# Reading a Copper Transport Protein's Binding Site One Mutation at a Time

An aspartate in a surface loop, flanked by a threonine and a glutamate, gives this site much of its character. It offers a binder negative charge and hydrogen-bonding partners, with an arginine close enough to complicate matters. The target is the copper transport protein from Rhodobacterales, possibly one domain of it.

Target sequence: MKYLIATLATALSLSAAPAIAHGMLSGSEPTDGEVLTEAPEAVLLEFSEDLEPALSKVTVTDSTGAPVETAAPVTDEGANTLRLDLPEIAPGTYKVDWSVTSVDTHSTSGSYSFTLN

The binder is a nanobody, a single antibody domain that makes contact mainly through three loops: CDR1, CDR2 and CDR3.

Starting binder sequence: DVQLVESGGGLVQPGGSLRLSCAASGRTISNYIMGWFRQAPGKAREFVVAISGSGRTYDAVSLEGRFTISRDNAKNTVYLQINSLRPEDTAVYYCASARGLRLDLERFLENIEYWGQGTLVTVSS

Computed backbone of the complex, before any changes:
Amino acid sequence: MKYLIATLATALSLSAAPAIAHGMLSGSEPTDGEVLTEAPEAVLLEFSEDLEPALSKVTVTDSTGAPVETAAPVTDEGANTLRLDLPEIAPGTYKVDWSVTSVDTHSTSGSYSFTLN
Amino acid sequence: DVQLVESGGGLVQPGGSLRLSCAASGRTISNYIMGWFRQAPGKAREFVVAISGSGRTYDAVSLEGRFTISRDNAKNTVYLQINSLRPEDTAVYYCASARGLRLDLERFLENIEYWGQGTLVTVSS
């Protein structure tokens, strides 16, 4: 029932600066490294701040580097979650690349992967 | 302006079935956790079932699978199918909407942003 949350308790090895968290990825579905047995309907990404969806991009590539054709990601305006609807995809490992702009106008990017068996 | 409107409540006989609907406006339900709660007379509101944005479902173990959530994204509507109704299921049933990707039941109530007005289900005794 517990979240797997990285603790912020390592004060001696880190000085925790005030977080200037400009739209950092705080969760995803599928999660990074997840192995699925059923194809997901969509990729969902949750961010630490509300986003400008028109200024945000999500792309999915298969194991050969070919793009999975998708429409633009969607969400309610000013929300912190993006939904990217997926077509029917074949088994394989997929890379998700994201680039978002938060409502405070800063941009961030990252990537992760999931596998469909 | 987000609104959740439940419908489908009524008087039913024990052993019967009922399907409740929750029509949402102002929010695209597939981007949020949607859930059902109920409140029996004189009791605290309790969690019944939820569906995440990715379509994963979560239900209260004590209800033994008699309650099934589903949704129709095109109609922006969430459903609650209640089977094998018992007098103990008599309650007002509420639809709720929360941010987040995964349901942690301990935190679900803390993340609810909107509640519906509720629909009454009465199971005759």

Numbering runs sequentially along each chain. The aspartate is target Asp76. In the starting complex, binder Thr28 and Tyr32 hydrogen-bonded to it, Ser30 and Gly53 met target Arg83, and Arg56 formed a salt bridge with target Glu34. Leu101 lay against target Gly27, Ser28, Leu44 and Glu46.

Every structure and outcome here came from a structure prediction model, not from a laboratory measurement. Each candidate was compared with the parent, the best design so far.

## 1. N31T + R107L

Asn31, in CDR1, made only light contact with target Thr75, Asp76 and Arg83. Arg107, in CDR3, had no steady contact. If tested, the pair was predicted to come out ahead of the parent, so it became the new parent. Thr31 now rested against target Thr81 and Arg83, while Leu107 still touched nothing steadily. Threonine's small, partly nonpolar side chain may suit that surface, but the two mutations were not separated.

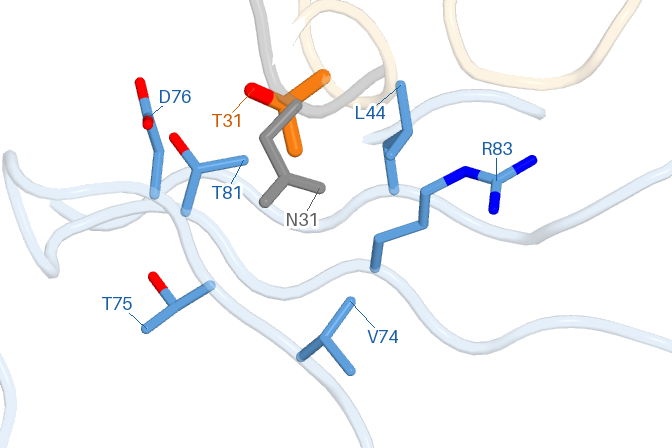
Close-up of N31T near target Thr81 and Arg83, with the old side chain gray, the new one orange and the target's residues blue. The close-ups each come from a single predicted structure, whose polar contacts are dashed; the description keeps to bonds found in a majority of the models.

## 2. G55A + L101R

Gly55, in CDR2, only grazed target Glu41. Leu101, in CDR3, nestled against target Gly27, Ser28, Leu44 and Glu46. The double mutant was predicted to grip the target far less tightly, and the parent stayed. The model settled on no reliable arrangement, so new contacts cannot be read. Placing a charged side chain where a nonpolar one had met Leu44 is a plausible cause, though G55A may have contributed.

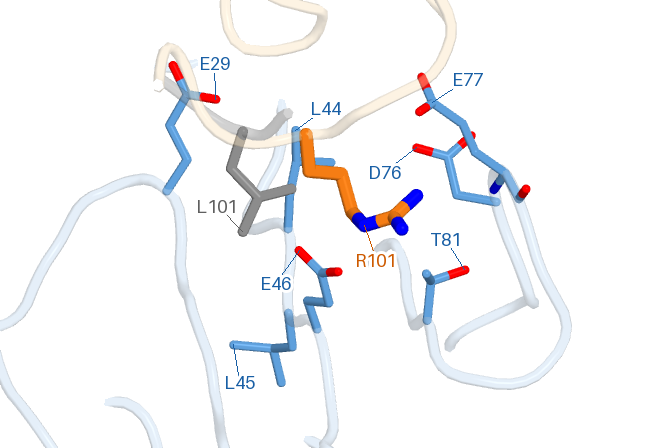
Close-up of L101R with target Leu44, Glu46 and neighboring residues.

## 3. R27N

Arg27, near the start of CDR1, had no steady contact with the target. Against the target, R27N was predicted to make for a better binder, and it was carried forward. Asn27's side chain hydrogen-bonded to the backbone of target Glu77 and lay against that residue. Nearby, Ser30 and Thr31 gained hydrogen bonds to Asp76, while Ser30 lost its packing against Arg83 and Ser54 its hydrogen bond to Glu29. A smaller, uncharged polar side chain probably fits better here.

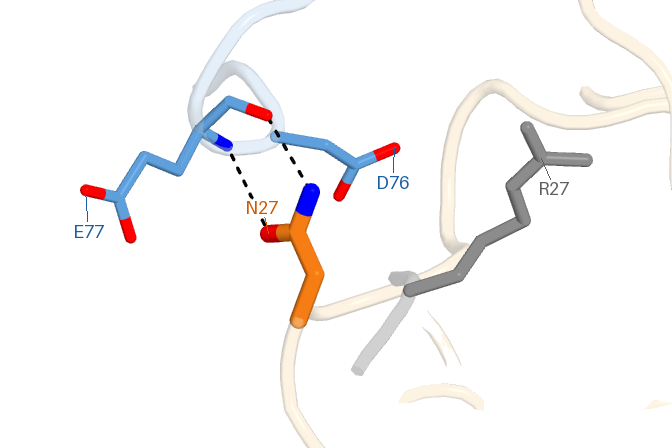
Close-up of R27N beside target Asp76 and Glu77.

## 4. S54D + L101Q

Ser54, in CDR2, joined target Glu41 through a hydrogen bond between the two backbones. Leu101 still filled its place against Gly27, Ser28, Leu44 and Glu46. If tested, this candidate was predicted to fall far behind the parent, which was kept. No dependable pose emerged. Aspartate would add negative charge near Glu41, and glutamine would replace a nonpolar side chain with a polar one. Either could have hurt, and this trial cannot say which did.

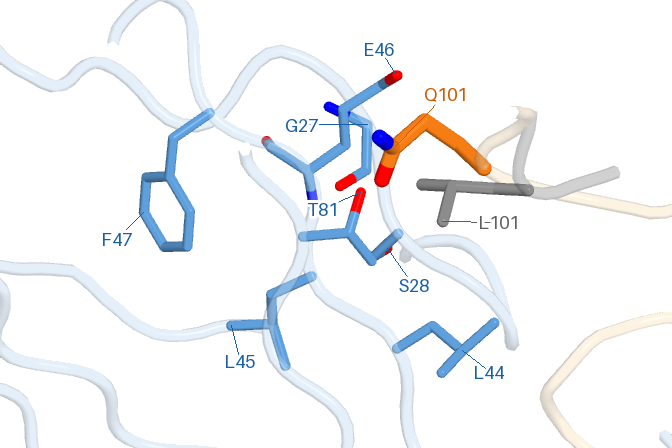
Close-up of L101Q laid onto the earlier design's pose, with target Leu44, Glu46 and Phe47 among the residues drawn.

## 5. S30N

Ser30, in CDR1, hydrogen-bonded to Asp76 through both its backbone and its side chain, and its backbone also reached Arg83. The S30N form was predicted to grip the target more tightly, and it became the parent. Asn30 kept both kinds of bond to Asp76, lay against Val74 and added a side-chain hydrogen bond to the backbone of Thr75. Ser54 also gained a backbone bond to Ala42. Asparagine's longer polar side chain likely explains the added reach.

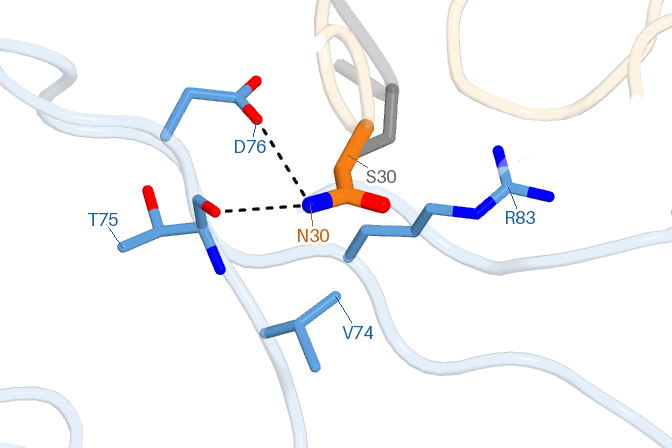
Close-up of S30N with target Val74, Thr75, Asp76 and Arg83.

## 6. Y32H + R56Y

Tyr32, in CDR1, lay against Asp76. Arg56, in CDR2, held salt bridges with target Glu29 and Glu34. Against the target, the pair was predicted to make for a much worse binder, and the parent stood. The model gave no trustworthy pose. Tyrosine cannot replace arginine's positive charge between two glutamates, which may account for much of the loss, but the effect of Y32H remained unknown.

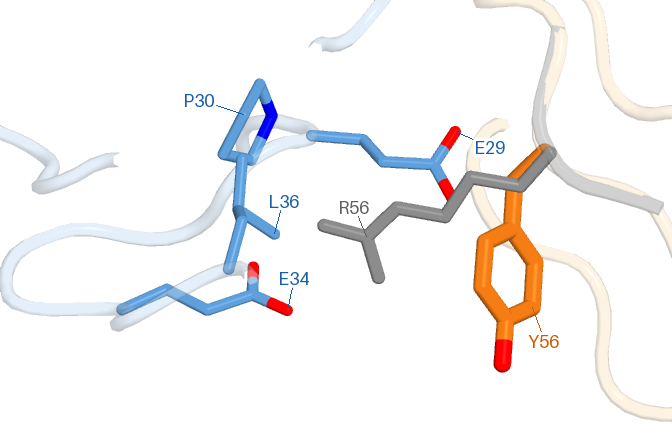
Close-up of R56Y laid onto the earlier design's pose, near target Glu29 and Glu34.

## 7. S52G + G53D

Ser52, in CDR2, had no steady contact. Its neighbor Gly53 hydrogen-bonded to target Arg83 through its backbone. If tested, the double mutant was predicted to come out far behind the parent, which went forward unchanged. No clear pose was available to show why. Aspartate's charge might have been expected to suit Arg83, so the trouble may instead lie in adding a side chain where glycine has none. S52G could also have played a part.

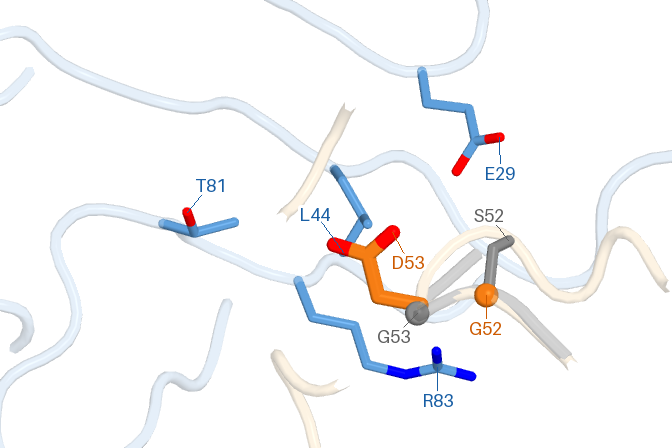
Close-up of G53D and S52G laid onto the earlier design's pose, with target Glu29, Leu44, Thr81 and Arg83.

## 8. G53H

Here Gly53, with its backbone hydrogen bond to Arg83, was changed alone. The G53H form was predicted to grip the target far less tightly, and the parent was retained. Its contacts could not be resolved. Histidine differs from aspartate in charge but shares the added bulk, so lack of room at this position is the simplest inference.

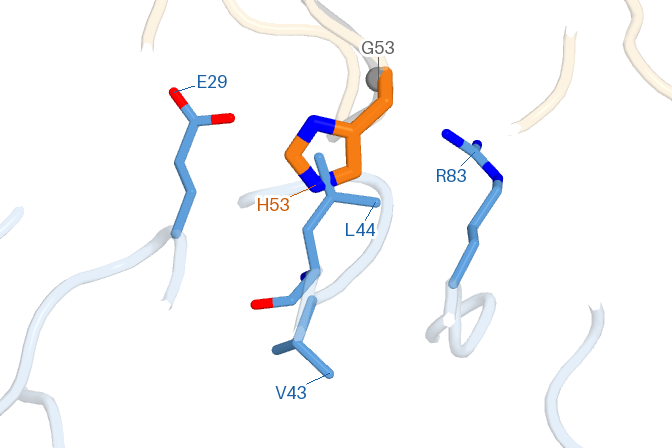
Close-up of G53H laid onto the earlier design's pose, with target Glu29, Val43, Leu44 and Arg83.

## 9. R102Q + N111G

Arg102 and Asn111, both in CDR3, had no steady contact with the target. Against the target, the pair was predicted to make for a better binder, and both mutations were carried forward. Gln102 came lightly near target Glu29 and Thr31, while Gly111 remained without steady contact. Such slight changes do not explain the gain, nor can it be assigned to either mutation.

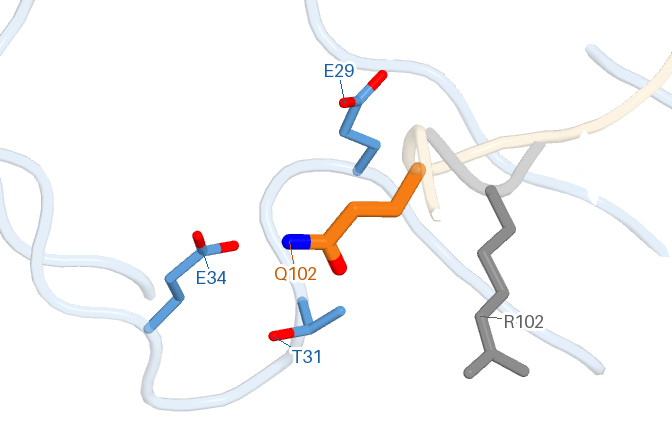
Close-up of R102Q near target Glu29, Thr31 and Glu34.

## 10. R56Y

Arg56 still bridged Glu29 and Glu34, and this time it was replaced alone. If tested, R56Y was predicted to fall far behind the parent, which was kept. No firm pose formed. The single mutation was enough for a large predicted loss, consistent with a need for positive charge beside the two glutamates.

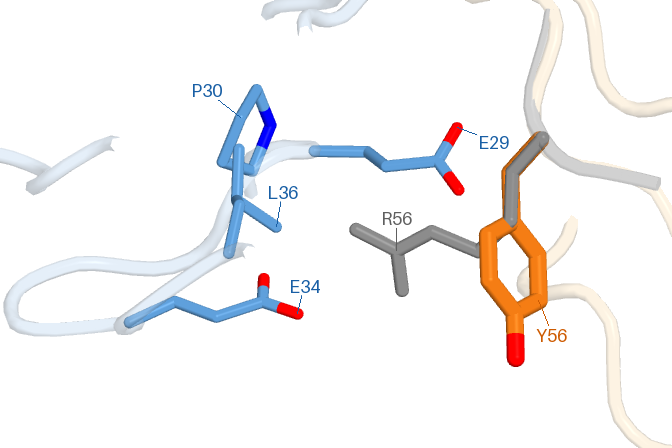
Close-up of R56Y alone, laid onto the earlier design's pose, with target Glu29, Pro30, Glu34 and Leu36.

## 11. Y32F

Tyr32 lay against Asp76. Phenylalanine keeps its aromatic ring but lacks the hydroxyl. The Y32F form was predicted to grip the target about as tightly as the parent, which stayed in place. Phe32 kept the contact with Asp76, suggesting that the ring matters more here than the hydroxyl.

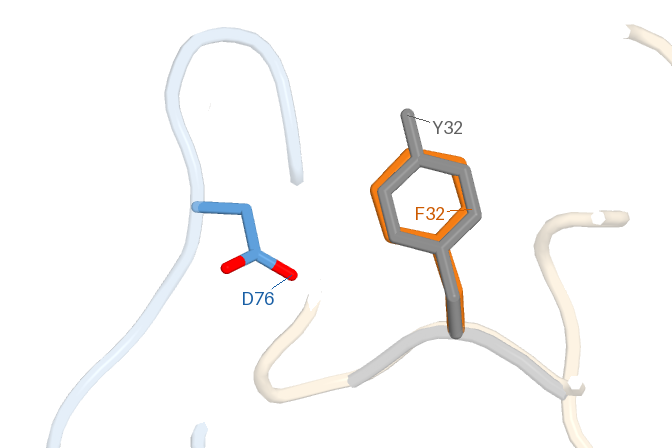
Close-up of Y32F against target Asp76.

## 12. Y32K + G55R

Tyr32 packed against Asp76, and Gly55 only grazed Glu41. Against the target, the pair was predicted to make for a worse binder, and the parent remained. Arg55 did form a salt bridge with Glu41, but Lys32 made only light contact with Asp76. Gly53 lost its bond to Arg83, and Ser54 its backbone bond to Glu41. Lysine's lack of an aromatic ring may have mattered, but the two effects were not separated.

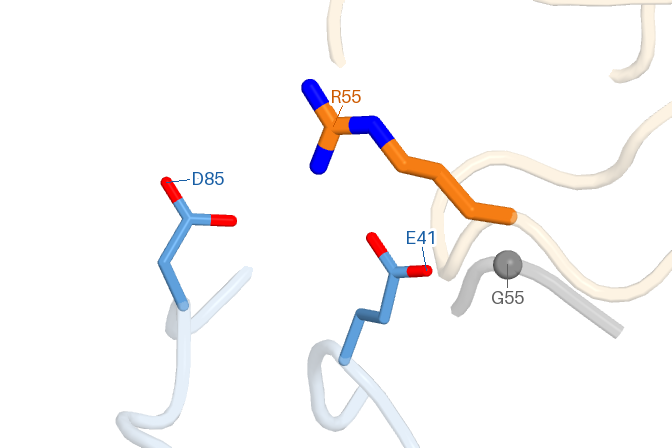
Close-up of G55R with target Glu41 and Asp85.

## 13. S54E

Ser54 shared a backbone-to-backbone hydrogen bond with Glu41. If tested, S54E was predicted to come out far behind the parent, which was left unchanged. The pose was too uncertain to interpret. Added negative charge near Glu41 probably caused repulsion, a reading that also fits the earlier pair containing S54D.

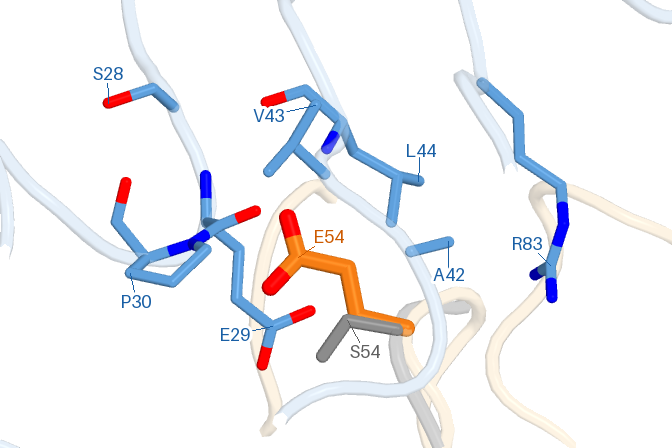
Close-up of S54E laid onto the earlier design's pose, with target Glu29, Ala42, Leu44 and Arg83 among the residues drawn.

## 14. R99L

Arg99, in CDR3, used its side chain to hydrogen-bond to the backbone of target Gly78. The R99L form was predicted to grip the target far less tightly, so the parent stayed. Leu99 made no steady contact, the whole pose shifted, and Arg56 lost its salt bridge with Glu29. Leucine's nonpolar side chain cannot replace the lost hydrogen bond.

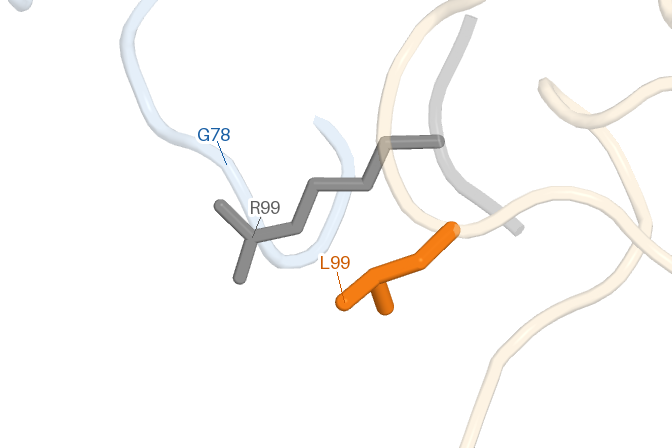
Close-up of R99L near target Gly78.

## 15. N30S

Asn30 packed against Val74 and hydrogen-bonded to the backbone of Thr75, besides its bonds to Asp76 and Arg83. Against the target, N30S was predicted to make for a worse binder, and it was not adopted. Ser30 kept the bonds to Asp76 and Arg83 but lost the contacts with Val74 and Thr75. The shorter side chain likely cannot reach them.

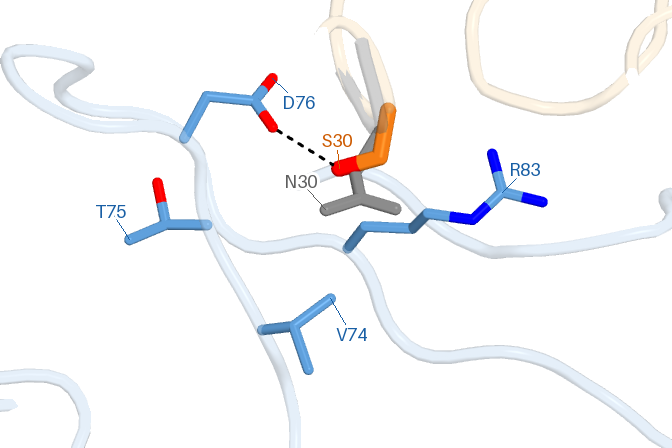
Close-up of N30S with target Val74, Thr75, Asp76 and Arg83.

## 16. T31I

Thr31 hydrogen-bonded to Asp76 through both backbone and side chain, and packed against Asp76 and Thr81. If tested, T31I was predicted to fall far behind the parent, which was retained. Ile31 still lay against Asp76 but lost the hydrogen bonds. Asn27 lost its bond to Glu77, and Asn30 its contacts with Val74 and Thr75. Isoleucine's nonpolar side chain probably suits this polar spot poorly.

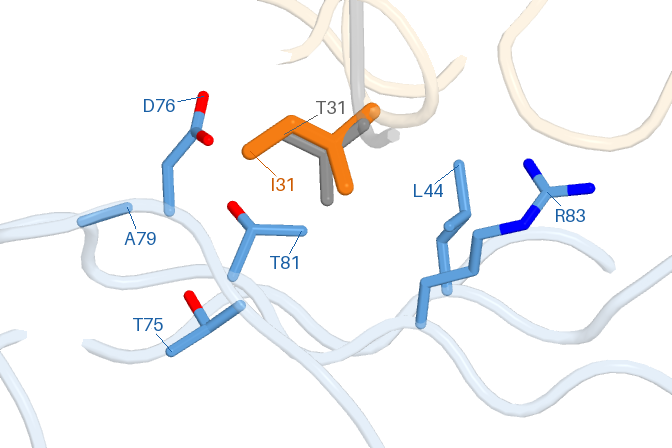
Close-up of T31I with target Asp76, Thr81 and Arg83 among the residues drawn.

## 17. R99N

Arg99 again started from its hydrogen bond to the backbone of Gly78. The R99N form was predicted to grip the target far less tightly, and the parent was kept. Asn99 came only lightly near target Ala79. Asparagine is polar, but it is shorter than arginine and uncharged, which may leave it unable to do the same job.

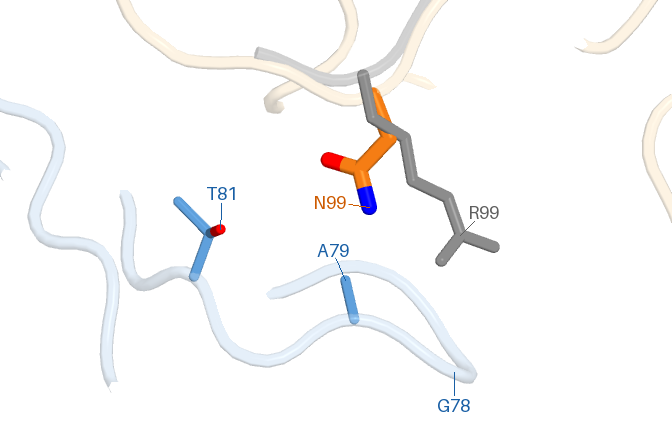
Close-up of R99N with target Gly78, Ala79 and Thr81.

## The best design and what this target wants

The overall best was the candidate from section 9, carrying N31T, R107L, R27N, S30N, R102Q and N111G. It was predicted to bind far better than the starting design, with moderate confidence in its interface.

Final binder sequence: DVQLVESGGGLVQPGGSLRLSCAASGNTINTYIMGWFRQAPGKAREFVVAISGSGRTYDAVSLEGRFTISRDNAKNTVYLQINSLRPEDTAVYYCASARGLQLDLELFLEGIEYWGQGTLVTVSS

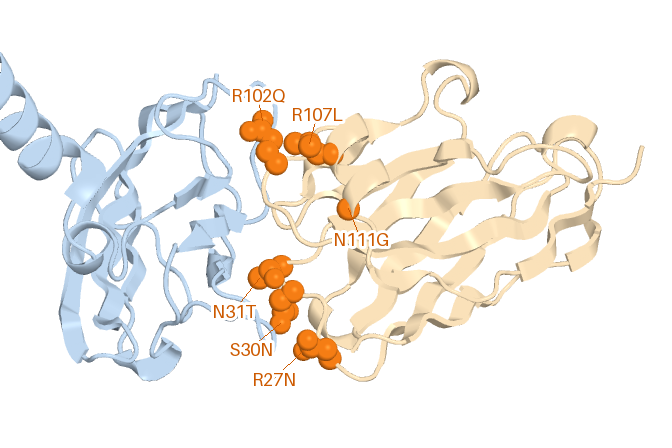
The whole final complex, with the target pale blue, the binder pale orange and the side chains that differ from the start shown as orange spheres.

The predictions favor a polar CDR1 around Asp76: asparagine at 27 and 30, and threonine at 31. Position 32 favors an aromatic ring, with or without the hydroxyl; lysine there came only in a weaker pair, and histidine was never tested alone.

In CDR2, they favor arginine at 56 facing Glu29 and Glu34, and glycine at 53. Acidic side chains at 54 are best avoided, most clearly glutamate. In CDR3, arginine at 99 appears important, since both leucine and asparagine brought large predicted losses. Leucine at 101 seems to suit the patch around Leu44, though its polar and charged replacements were tried only alongside other mutations.

Contact alone is an incomplete guide: a new salt bridge to Glu41 appeared in a weaker candidate, while changes at 102 and 111 accompanied a gain that the contacts do not explain.